The target is the type VII secretion system (Wss) protein ESAT-6 from Chloroflexota, or possibly one domain of it: MATTDEKFRALLQDLQELSNYLHGRGDKTRALSQQFAANAQRDASNREFDLNQSRMLDYQHHIWHEIGNKVDQLIKLYEKNN

The starting antibody Fv, numbered sequentially along each chain, is: VH: QVQLVQSGAEVKKPGSSVKVSCKASGGSISKHLVSWVRQAPGQGLEWMGWILGDLDKTNYAQKFQGRVIITADESSNTAYMELNSLKSEDTAVYYCAKSSDSLLSLDPLHYELIFDIWGQGTMVTVSS VL: DIVLTQTPLSLPVSLGDQASISCRSSQSLVDSNGNTYLHWYLQKPGQSPKLLIYKVSNRASGVPDRFSGSGSGTDFTLKISRVEAEDLGVYFCSQSYLITSLTFGAGTKLELK

The two are predicted to dock like this:
């Protein structure tokens, strides 16, 4: 049976893993946005579609990092108060 | 090393649908770009689309837009390709293939769509 | 779409021969960083395709050095210095320069005379 302190440390580790996942997903999303932007230069017949994909993915990557930043703030808050 | 194992052969009637599975072992299917490619009897290779499961991002060849649905399920480590409104021209072997991290390991991340691991293929026969 | 034209479509050989397969692209496959997205796959009889060469000249893991790729821009060549029995099959070139429209050549069948 885990103590209260052990359960709390496990929660902080789970939050750190969630943060890593969110920022990692943000990084991958940005990389794909950049490749759609490159594809827009390579294929004039599909340029508008590729630019729209790039812009949407660019917006999405910011969202992933913003959520990750919030999780990071919570981790710092609870580590400091303990 | 990642391996891809596909579901068994299927015989379908025109107008029906087929859903082929592609299960990964030795690695996570969602962390790689996975393509579906088909080969009609005696013919060459035809790219159908790709999925990147971690991003819930799909892209389909224009020929198949509206008829194909590619999905990935992280919990079962399986990708799926569903082809609707089947015609006799859809008779083919269907392959899944994934990109290699060893060929694409760049910092920052870079997707080059080079496929080093292929499933064994799934024969789909469409006949009346 | 980018059209890849392979020649010849059939290449009869004797074991030990040198073989050469051509792939021509309808447009340049070179990006602004100098990378060229032309790849070669081998499909042996009754098997799935296997990656042979990526980005023009890079051999995939486990591919013997008798296989070499070359070319630039729109014209590419795969060479086999000494054909062995396990090299028989259909060779496909492929481009991933357009990430929304991947295409393959029609294939070159390497077969015994």
């Amino acid at each position: 049976m885990a103590t209260t302190d052990e359960k709390f440390r496990a929660l902080l580790q789970d939050l750190q893993e969630l943060s890593n996942y969110l920022h990692g997903r943000g990084d991958k999303t940005r990389a794909l946005s950049q490749q759609f932007a490159a594809n827009a230069q390579r294929d004039a017949s599909n340029r508008e579609f590729d630019l729209n994909q790039s812009r949407m993915l660019d917006y999405q990557h910011h969202i992933w990092h913003e959520i990750g930043n919030k999780v990071d703030q919570l981790i710092k808050l609870y580590e400091k108060n303990n | 090393q990642v391996q891809l194992v596909q579901s068994g052969a299927e015989v379908k009637k025109p107008g029906s649908s087929v859903k082929v599975s592609c299960k990964a072992s030795g690695g996570s299917i969602s962390k790689h770009l996975v393509s579906w490619v088909r080969q009609a009897p005696g013919q060459g290779l035809e790219w159908m689309g790709w999925i990147l499961g971690d991003l819930d991002k799909t892209n389909y060849a224009q020929k198949f837009q509206g008829r194909v649905i590619i999905t990935a399920d992280e919990s079962s480590n399986t990708a799926y390709m569903e082809l609707n409104s089947l015609k006799s021209e859809d008779t083919a072997v269907y392959y899944c293939a994934k990109s290699s991290d060893s060929l694409l390991s760049l910092d920052p991340l870079h997707y080059e769509l080079i496929f080093d691991i292929w499933g064994q293929g799934t024969m789909v026969t469409v006949s009346s | 779409d980018i059209v890849l034209t392979q020649t010849p479509l059939s290449l009869p050989v004797s074991l030990g021969d040198q073989a050469s397969i051509s792939c021509r692209s309808s447009q340049s496959l070179v990006d602004s960083n100098g990378n060229t997205y032309l790849h070669w796959y081998l499909q042996k009889p009754g098997q799935s395709p296997k990656l042979l060469i990526y980005k023009v000249s890079n051999r995939a893991s486990g591919v013997p050095d008798r296989f070499s790729g070359s070319g630039s821009g729109t014209d590419f060549t795969l060479k086999i210095s000494r054909v062995e029995a396990e090299d028989l099959g259909v060779y496909f070139c492929s481009q991933s320069y357009l990430i929304t429209s991947l295409t393959f050549g029609a294939g070159t069948k390497l077969e015994l005379k």

Every structure and outcome here comes from a prediction model, and none has been confirmed by experiment.

The first round pairs VH p.Leu33Pro with VH p.Lys57Tyr. VH Leu33 has no consistent contact with the target, while VH Lys57, in CDR-H2, rests against the target's Leu32 and Phe36 and hydrogen bonds to its Gln53. The predicted interface is more stable afterward, and both mutations enter the baseline.

VH Pro33 also stays clear of the target, while VH Tyr57 keeps the lysine's contacts and reaches the target's Leu57. Hydrogen bonds also appear from VH Leu55, VH Tyr111 and VL Gln27. A ring with a polar tip probably suits this largely hydrophobic patch, though the proline may contribute too.

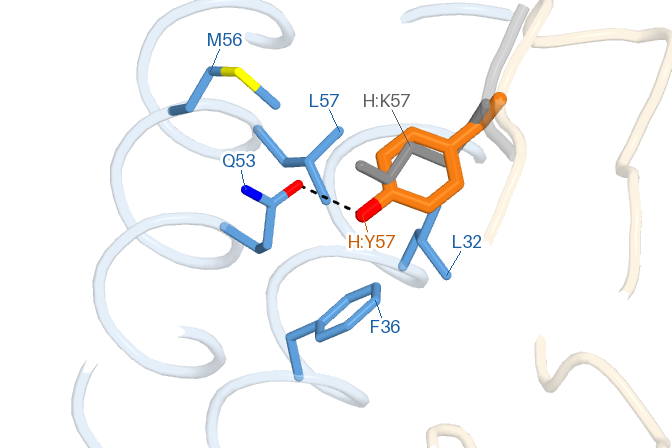
VH p.Lys57Tyr, with the old side chain in gray, the new one in orange and the target's Leu32, Phe36, Gln53 and Leu57 in blue. Here and below, any dashes link polar atoms that lie close in one sampled model; some don't hold up in repeat predictions, and the text doesn't count them.

Next, VL p.Gln27Phe replaces a CDR-L1 residue that hydrogen bonds to the backbone of the target's Arg42. Taken on its own, it appears to strongly disfavor predicted binding. The model cannot place the antibody with confidence, perhaps because phenylalanine brings bulk and cannot make that bond.

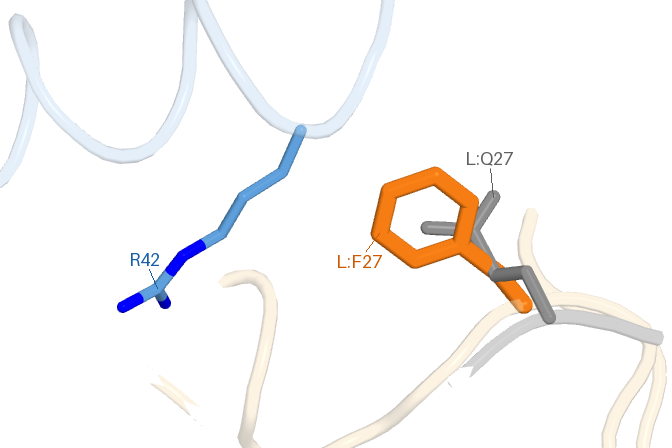
VL p.Gln27Phe, laid onto the baseline pose beside the target's Arg42.

Round three combines VH p.Leu55Asp and VL p.Thr100Ile. VH Leu55 lies against the target's Lys28 and Leu32, with its backbone bonded to Arg25. VL Thr100, in CDR-L3, touches the target's Phe36 and hydrogen bonds to Asn39 and Asn46. This binder is expected to bind much less tightly, and no reliable pose emerges. One mutation puts charge into a greasy contact and the other removes a hydroxyl from a polar one, so either could be responsible.

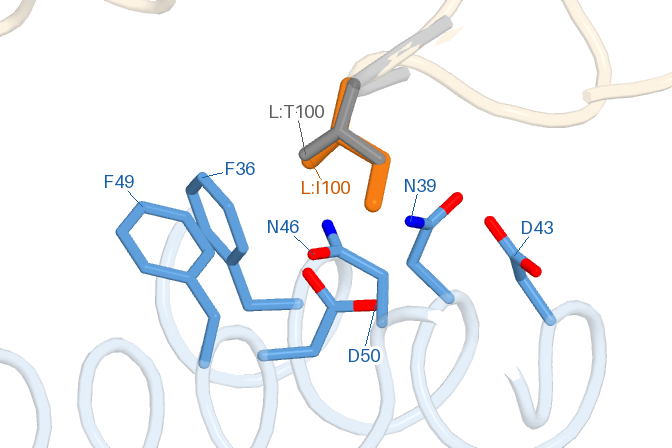
VL p.Thr100Ile on the baseline pose, near the target's Phe36, Asn39 and Asn46.

VL p.Ile99Pro alters a residue that nestles among the target's Gln35, Phe36 and Asn39 and bonds to Asn39 through its backbone. In this model, it leaves the binder far worse at binding, with no trustworthy placement. Proline lacks a backbone NH and restricts the loop, which could disrupt that bond.

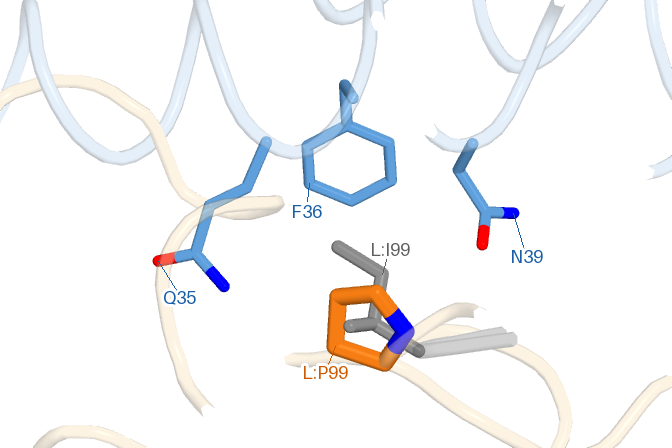
VL p.Ile99Pro on the baseline pose, with the target's Gln35, Phe36 and Asn39.

Round five tries VL p.Asp31Gln, where the aspartate only grazes the target's Arg42. The modelled interface is much less stable. Yet VL Gln31 both leans on that arginine and hydrogen bonds to it, although VH Tyr111 loses its bond to the target's Lys28 backbone. The contacts do not fully explain the drop. A negative charge near the arginine may matter more than direct contact.

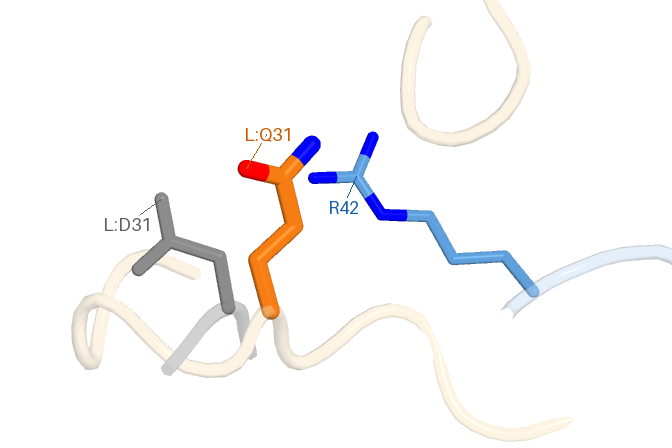
VL p.Asp31Gln beside the target's Arg42.

VH p.Tyr57Leu and VH p.Tyr111Phe come next. VH Tyr57 covers the target's Leu32, Phe36 and Leu57 and bonds to Gln53. VH Tyr111, in CDR-H3, touches the target's Lys28, Leu32 and Gln35, with hydrogen bonds to Lys28 and Gln35. Together, the mutations appear to strongly disfavor predicted binding.

VH Leu57 keeps only the two target leucines, and VH Phe111 keeps only its packing with the target's Leu32 and Gln35. Lost hydrogen bonds and reduced coverage are likely costs, but the two mutations cannot be separated.

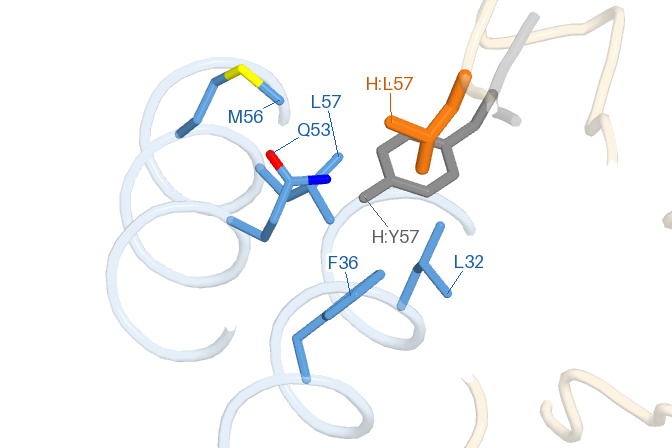
VH p.Tyr57Leu among the target's Leu32, Phe36, Gln53 and Leu57.

VH p.Asp54Asn changes the CDR-H2 residue that forms a salt bridge with the target's Lys28. Following it, the binder is predicted to bind far less tightly. The antibody adopts a different pose, in which VH Asn54 has no lasting contact. Since the two side chains are nearly the same size, the charge probably helps anchor the original arrangement.

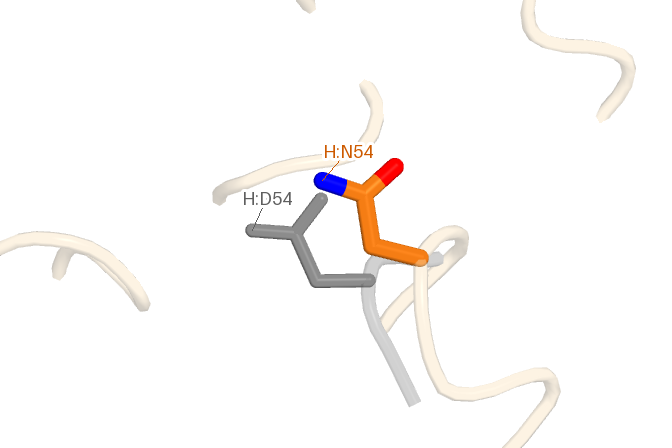
VH p.Asp54Asn, with the old binder laid onto the new pose and no target residue close enough to draw.

Round eight joins VH p.Tyr111Gln, at the contact with the target's Lys28, Leu32 and Gln35, to VL p.Ile99Leu, at the contact with its Gln35, Phe36 and Asn39. In this model, the binder is about as good at binding as before, and the baseline stays.

VH Gln111 no longer engages the target, while VL Leu99 keeps everything except the Phe36 contact. VH Tyr111 may therefore matter less than its contacts suggest, unless the leucine compensates.

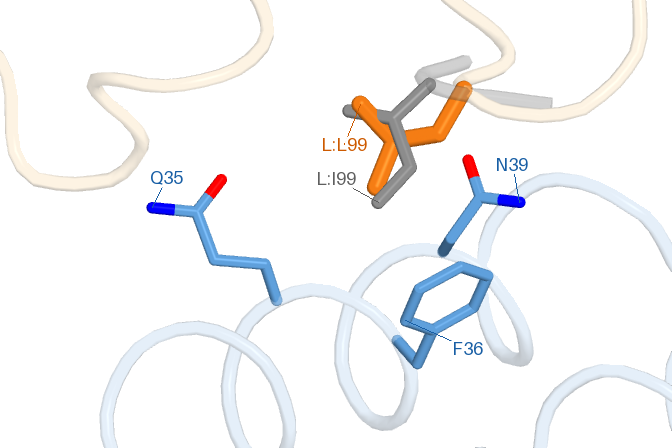
VL p.Ile99Leu with the target's Gln35, Phe36 and Asn39.

VH p.Leu55Phe enlarges the side chain beside the target's Lys28 and Leu32, while VL p.Asp31Ser replaces the acid at the edge of its Arg42. The predicted interface is far less stable, and the model settles on no convincing complex. Losing the acid would fit round five, though crowding by the new ring is also possible.

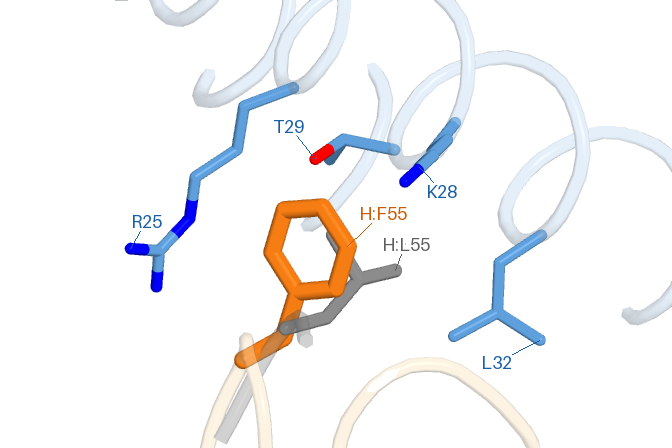
VH p.Leu55Phe on the baseline pose, near the target's Arg25, Lys28, Thr29 and Leu32.

Round ten applies VH p.Asp54Glu to the salt bridge with the target's Lys28, and VL p.Ile99Gly to the contact with its Gln35, Phe36 and Asn39. The pair appears to heavily disfavor binding in the model, leaving the pose uncertain. Glutamate keeps the charge but may reach too far, while glycine removes a hydrophobic side chain and may loosen the loop.

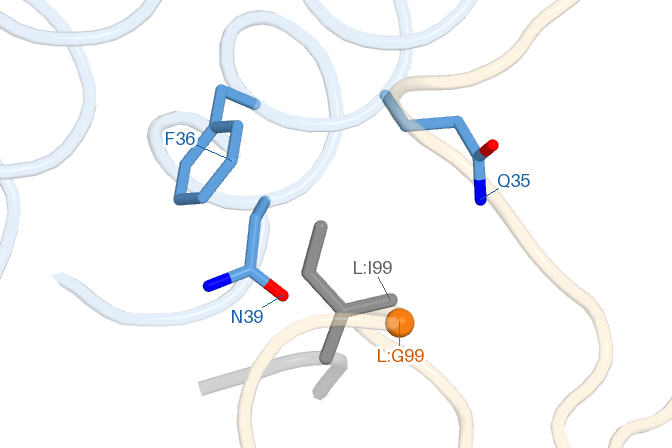
VL p.Ile99Gly on the baseline pose, beside the target's Gln35, Phe36 and Asn39.

VH p.Leu55Phe returns with VH p.Tyr57Met. Both original residues touch the target's Leu32, with the leucine also meeting Lys28 and the tyrosine Phe36, Gln53 and Leu57. This binder is expected to bind less tightly.

VH Phe55 spreads across the target's Arg25, Lys28, Thr29 and Leu32, but VH Met57 keeps only Phe36 and Leu57. The VH Asp54 salt bridge and the VH Tyr111 hydrogen bonds disappear, and new bonds nearby apparently do not make up for the losses.

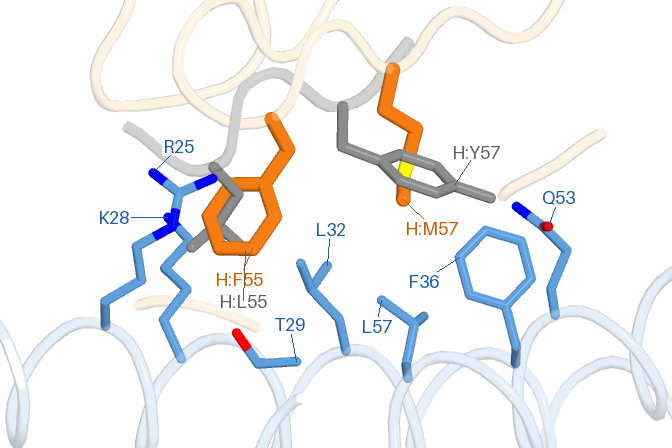
VH p.Leu55Phe and VH p.Tyr57Met, with the target's Lys28, Leu32, Phe36 and Leu57.

Round twelve makes one mutation, VH p.Leu109Phe, at a CDR-H3 residue resting on the target's Lys28. In this model, it leaves the binder better at binding, and it joins the baseline. VH Phe109 keeps that contact and adds the target's Asp27 and Ala31. The broad ring probably covers more of the helix, with the small alanine leaving it room.

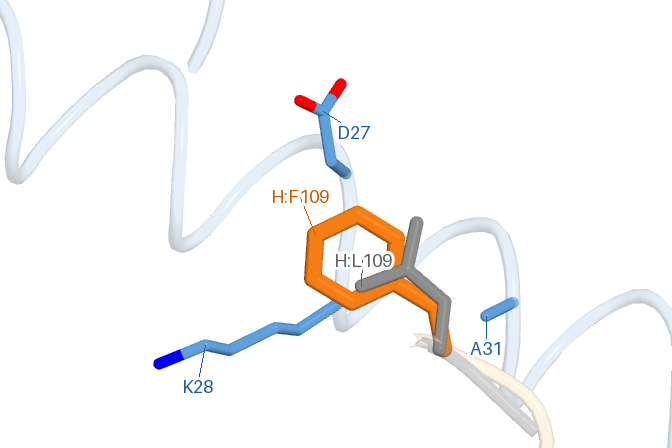
VH p.Leu109Phe with the target's Asp27, Lys28 and Ala31.

VH p.Tyr111Phe is now paired with VL p.Thr100Leu. The tyrosine touches the target's Ala31, Leu32 and Gln35 and bonds to Lys28 and Gln35, while the threonine meets Phe36 and bonds to Asn39. The predicted interface is much less stable, with no dependable pose. Both mutations remove a hydroxyl. Round eight tolerated losing the tyrosine, which casts some suspicion on the threonine swap without isolating it.

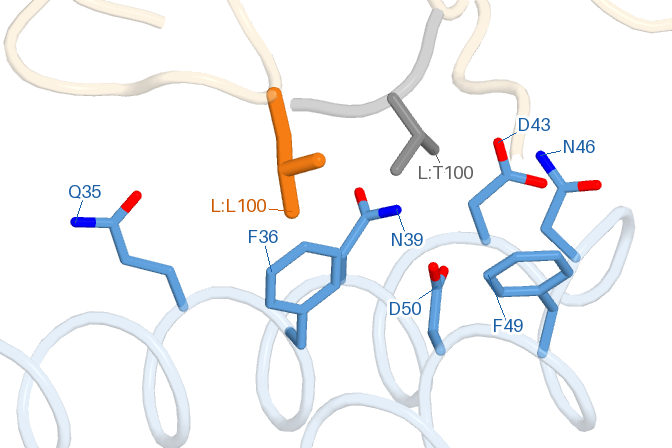
VL p.Thr100Leu near the target's Phe36, Asn39 and Asn46.

VL p.Leu102Gln changes a CDR-L3 residue with no persistent target contact. Taken on its own, it appears roughly neutral for predicted binding and is not kept. The glutamine stays off the target too, which likely explains the indifference, although VH Trp50 loses touch with the target's Phe36.

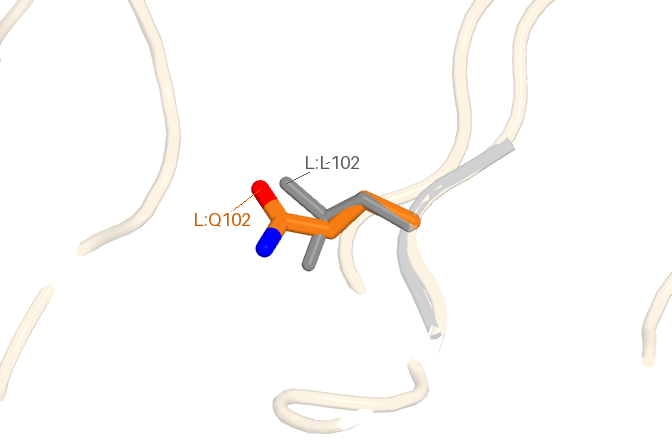
VL p.Leu102Gln, with no target residue close enough to draw.

Round fifteen brings VH p.Lys31Ser and VH p.Asn59Tyr. The lysine, in CDR-H1, makes no regular contact, and the asparagine, in CDR-H2, just brushes the target's Phe36 and Phe49. The binder is predicted to bind more tightly, so both mutations are carried forward.

VH Tyr59 now sits against both phenylalanines, a natural setting for an aromatic ring. VH Ser31 makes no contact, but may also help by removing a positive charge that lay near the target's Lys28 in the starting design.

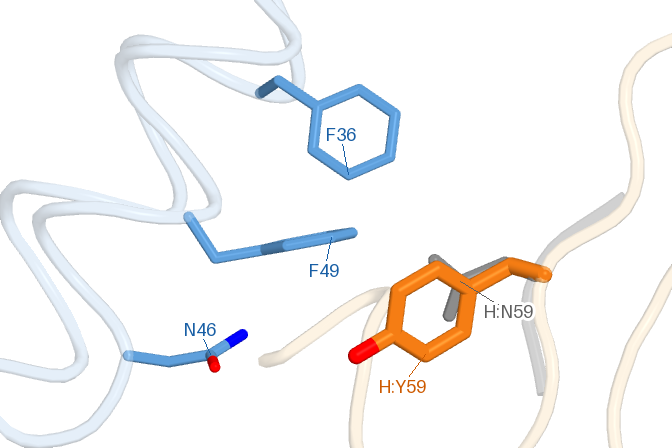
VH p.Asn59Tyr with the target's Phe36, Asn46 and Phe49.

VH p.Tyr57Arg revisits the ring that covers the target's Leu32, Phe36 and Leu57 and bonds to Gln53. In this model, it leaves the binder worse at binding. VH Arg57 still reaches both leucines and finds a hydrogen bond to the target's Gln60, but gives up Phe36 and Gln53. VL Thr100 loses Phe36 as well. A flexible, charged chain seems a poorer fit here than tyrosine.

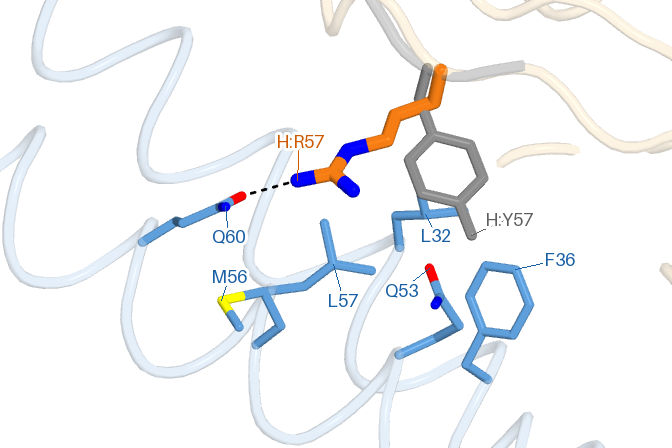
VH p.Tyr57Arg among the target's Leu32, Phe36, Gln53, Leu57 and Gln60.

VL p.Tyr97Gln and VL p.Thr100His both fall in CDR-L3. The tyrosine lies along the target's Arg42 and bonds to it through the backbone, while the threonine contacts Phe36 and Asn39. The modelled interface is far less stable.

VL His100 touches the target's Phe36, Asn39 and Asn46 and trades the Asn39 hydrogen bond for one to Asp50. VL Gln97 hardly reaches the target's Arg42, and VL Gln27 loses its bond there. A weaker hold on that arginine may outweigh the histidine's new contacts.

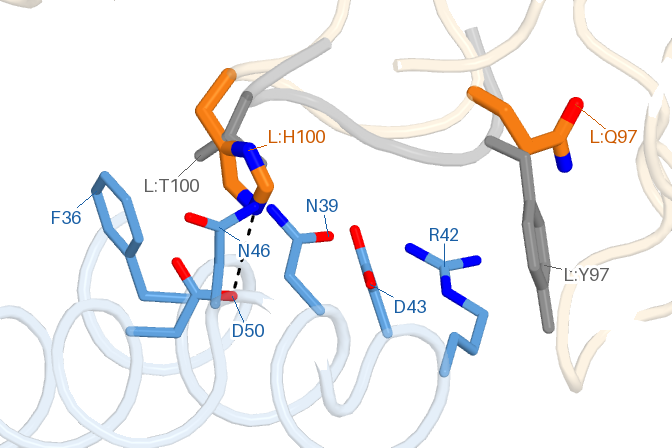
VL p.Thr100His and VL p.Tyr97Gln, with the target's Phe36, Asn39, Arg42 and Asp50.

Round eighteen combines VH p.Leu55Gln with VH p.Tyr57Met. The leucine touches the target's Lys28, Thr29 and Leu32 and bonds to Arg25 through its backbone, while the tyrosine spans Leu32, Phe36, Gln53 and Leu57. Together, the mutations appear to strongly disfavor predicted binding.

VH Gln55 engages only the target's Thr29, and VH Met57 only Phe36 and Leu57. Neither covers the target's Leu32, and the VH Asp54 salt bridge is lost again. Several new hydrogen bonds seem a poor exchange for those contacts.

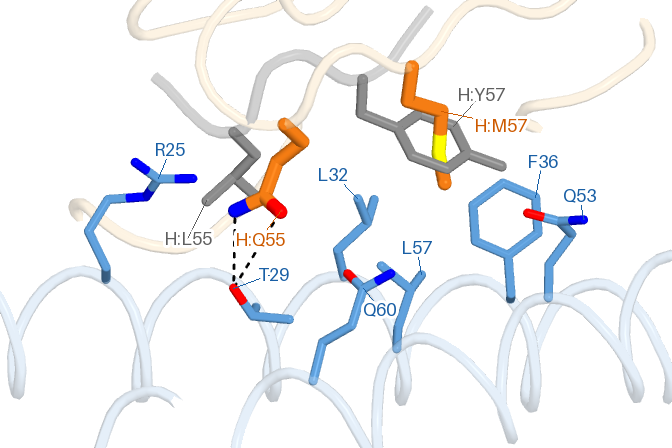
VH p.Leu55Gln and VH p.Tyr57Met, with the target's Thr29, Leu32, Phe36 and Leu57.

The best design overall is the baseline from round fifteen, carrying VH p.Lys31Ser, p.Leu33Pro, p.Lys57Tyr, p.Asn59Tyr and p.Leu109Phe with VL unchanged. Its interface is modelled confidently, and it is predicted to bind far better than the starting antibody.

Its sequence is: VH: QVQLVQSGAEVKKPGSSVKVSCKASGGSISSHPVSWVRQAPGQGLEWMGWILGDLDYTYYAQKFQGRVIITADESSNTAYMELNSLKSEDTAVYYCAKSSDSLLSLDPFHYELIFDIWGQGTMVTVSS VL: DIVLTQTPLSLPVSLGDQASISCRSSQSLVDSNGNTYLHWYLQKPGQSPKLLIYKVSNRASGVPDRFSGSGSGTDFTLKISRVEAEDLGVYFCSQSYLITSLTFGAGTKLELK

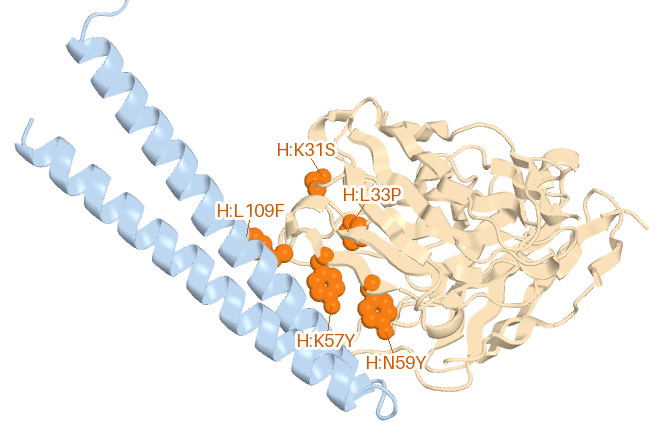
The final complex, with the target in pale blue, the binder in pale orange and the side chains that differ from the start as orange spheres.

The predictions favor aromatic coverage of this target's helices: tyrosine at VH 57 over the target's Leu32, Phe36 and Leu57, tyrosine at VH 59 against Phe36 and Phe49, and phenylalanine at VH 109 across Asp27, Lys28 and Ala31. Of these three gains, only the last was tested alone. Medium-sized hydrophobic side chains suit VH 55 and VL 99, and small, polar threonine looks preferable at VL 100, although its replacements always came with another mutation.

Around that core, the predictions favor acids facing the target's basic residues. In the final model, VH Asp54 pairs with the target's Lys28, VH Asp56 with Arg25 and VL Asp31 with Arg42, which VL Gln27 and VL Tyr97 also hold. The changes to avoid are neutralizing VH Asp54 or VL Asp31, putting phenylalanine at VL 27 or proline at VL 99, and giving up the ring at VH 57. An extra hydrogen bond does not by itself make a better predicted binder, especially when it costs a salt bridge or hydrophobic coverage.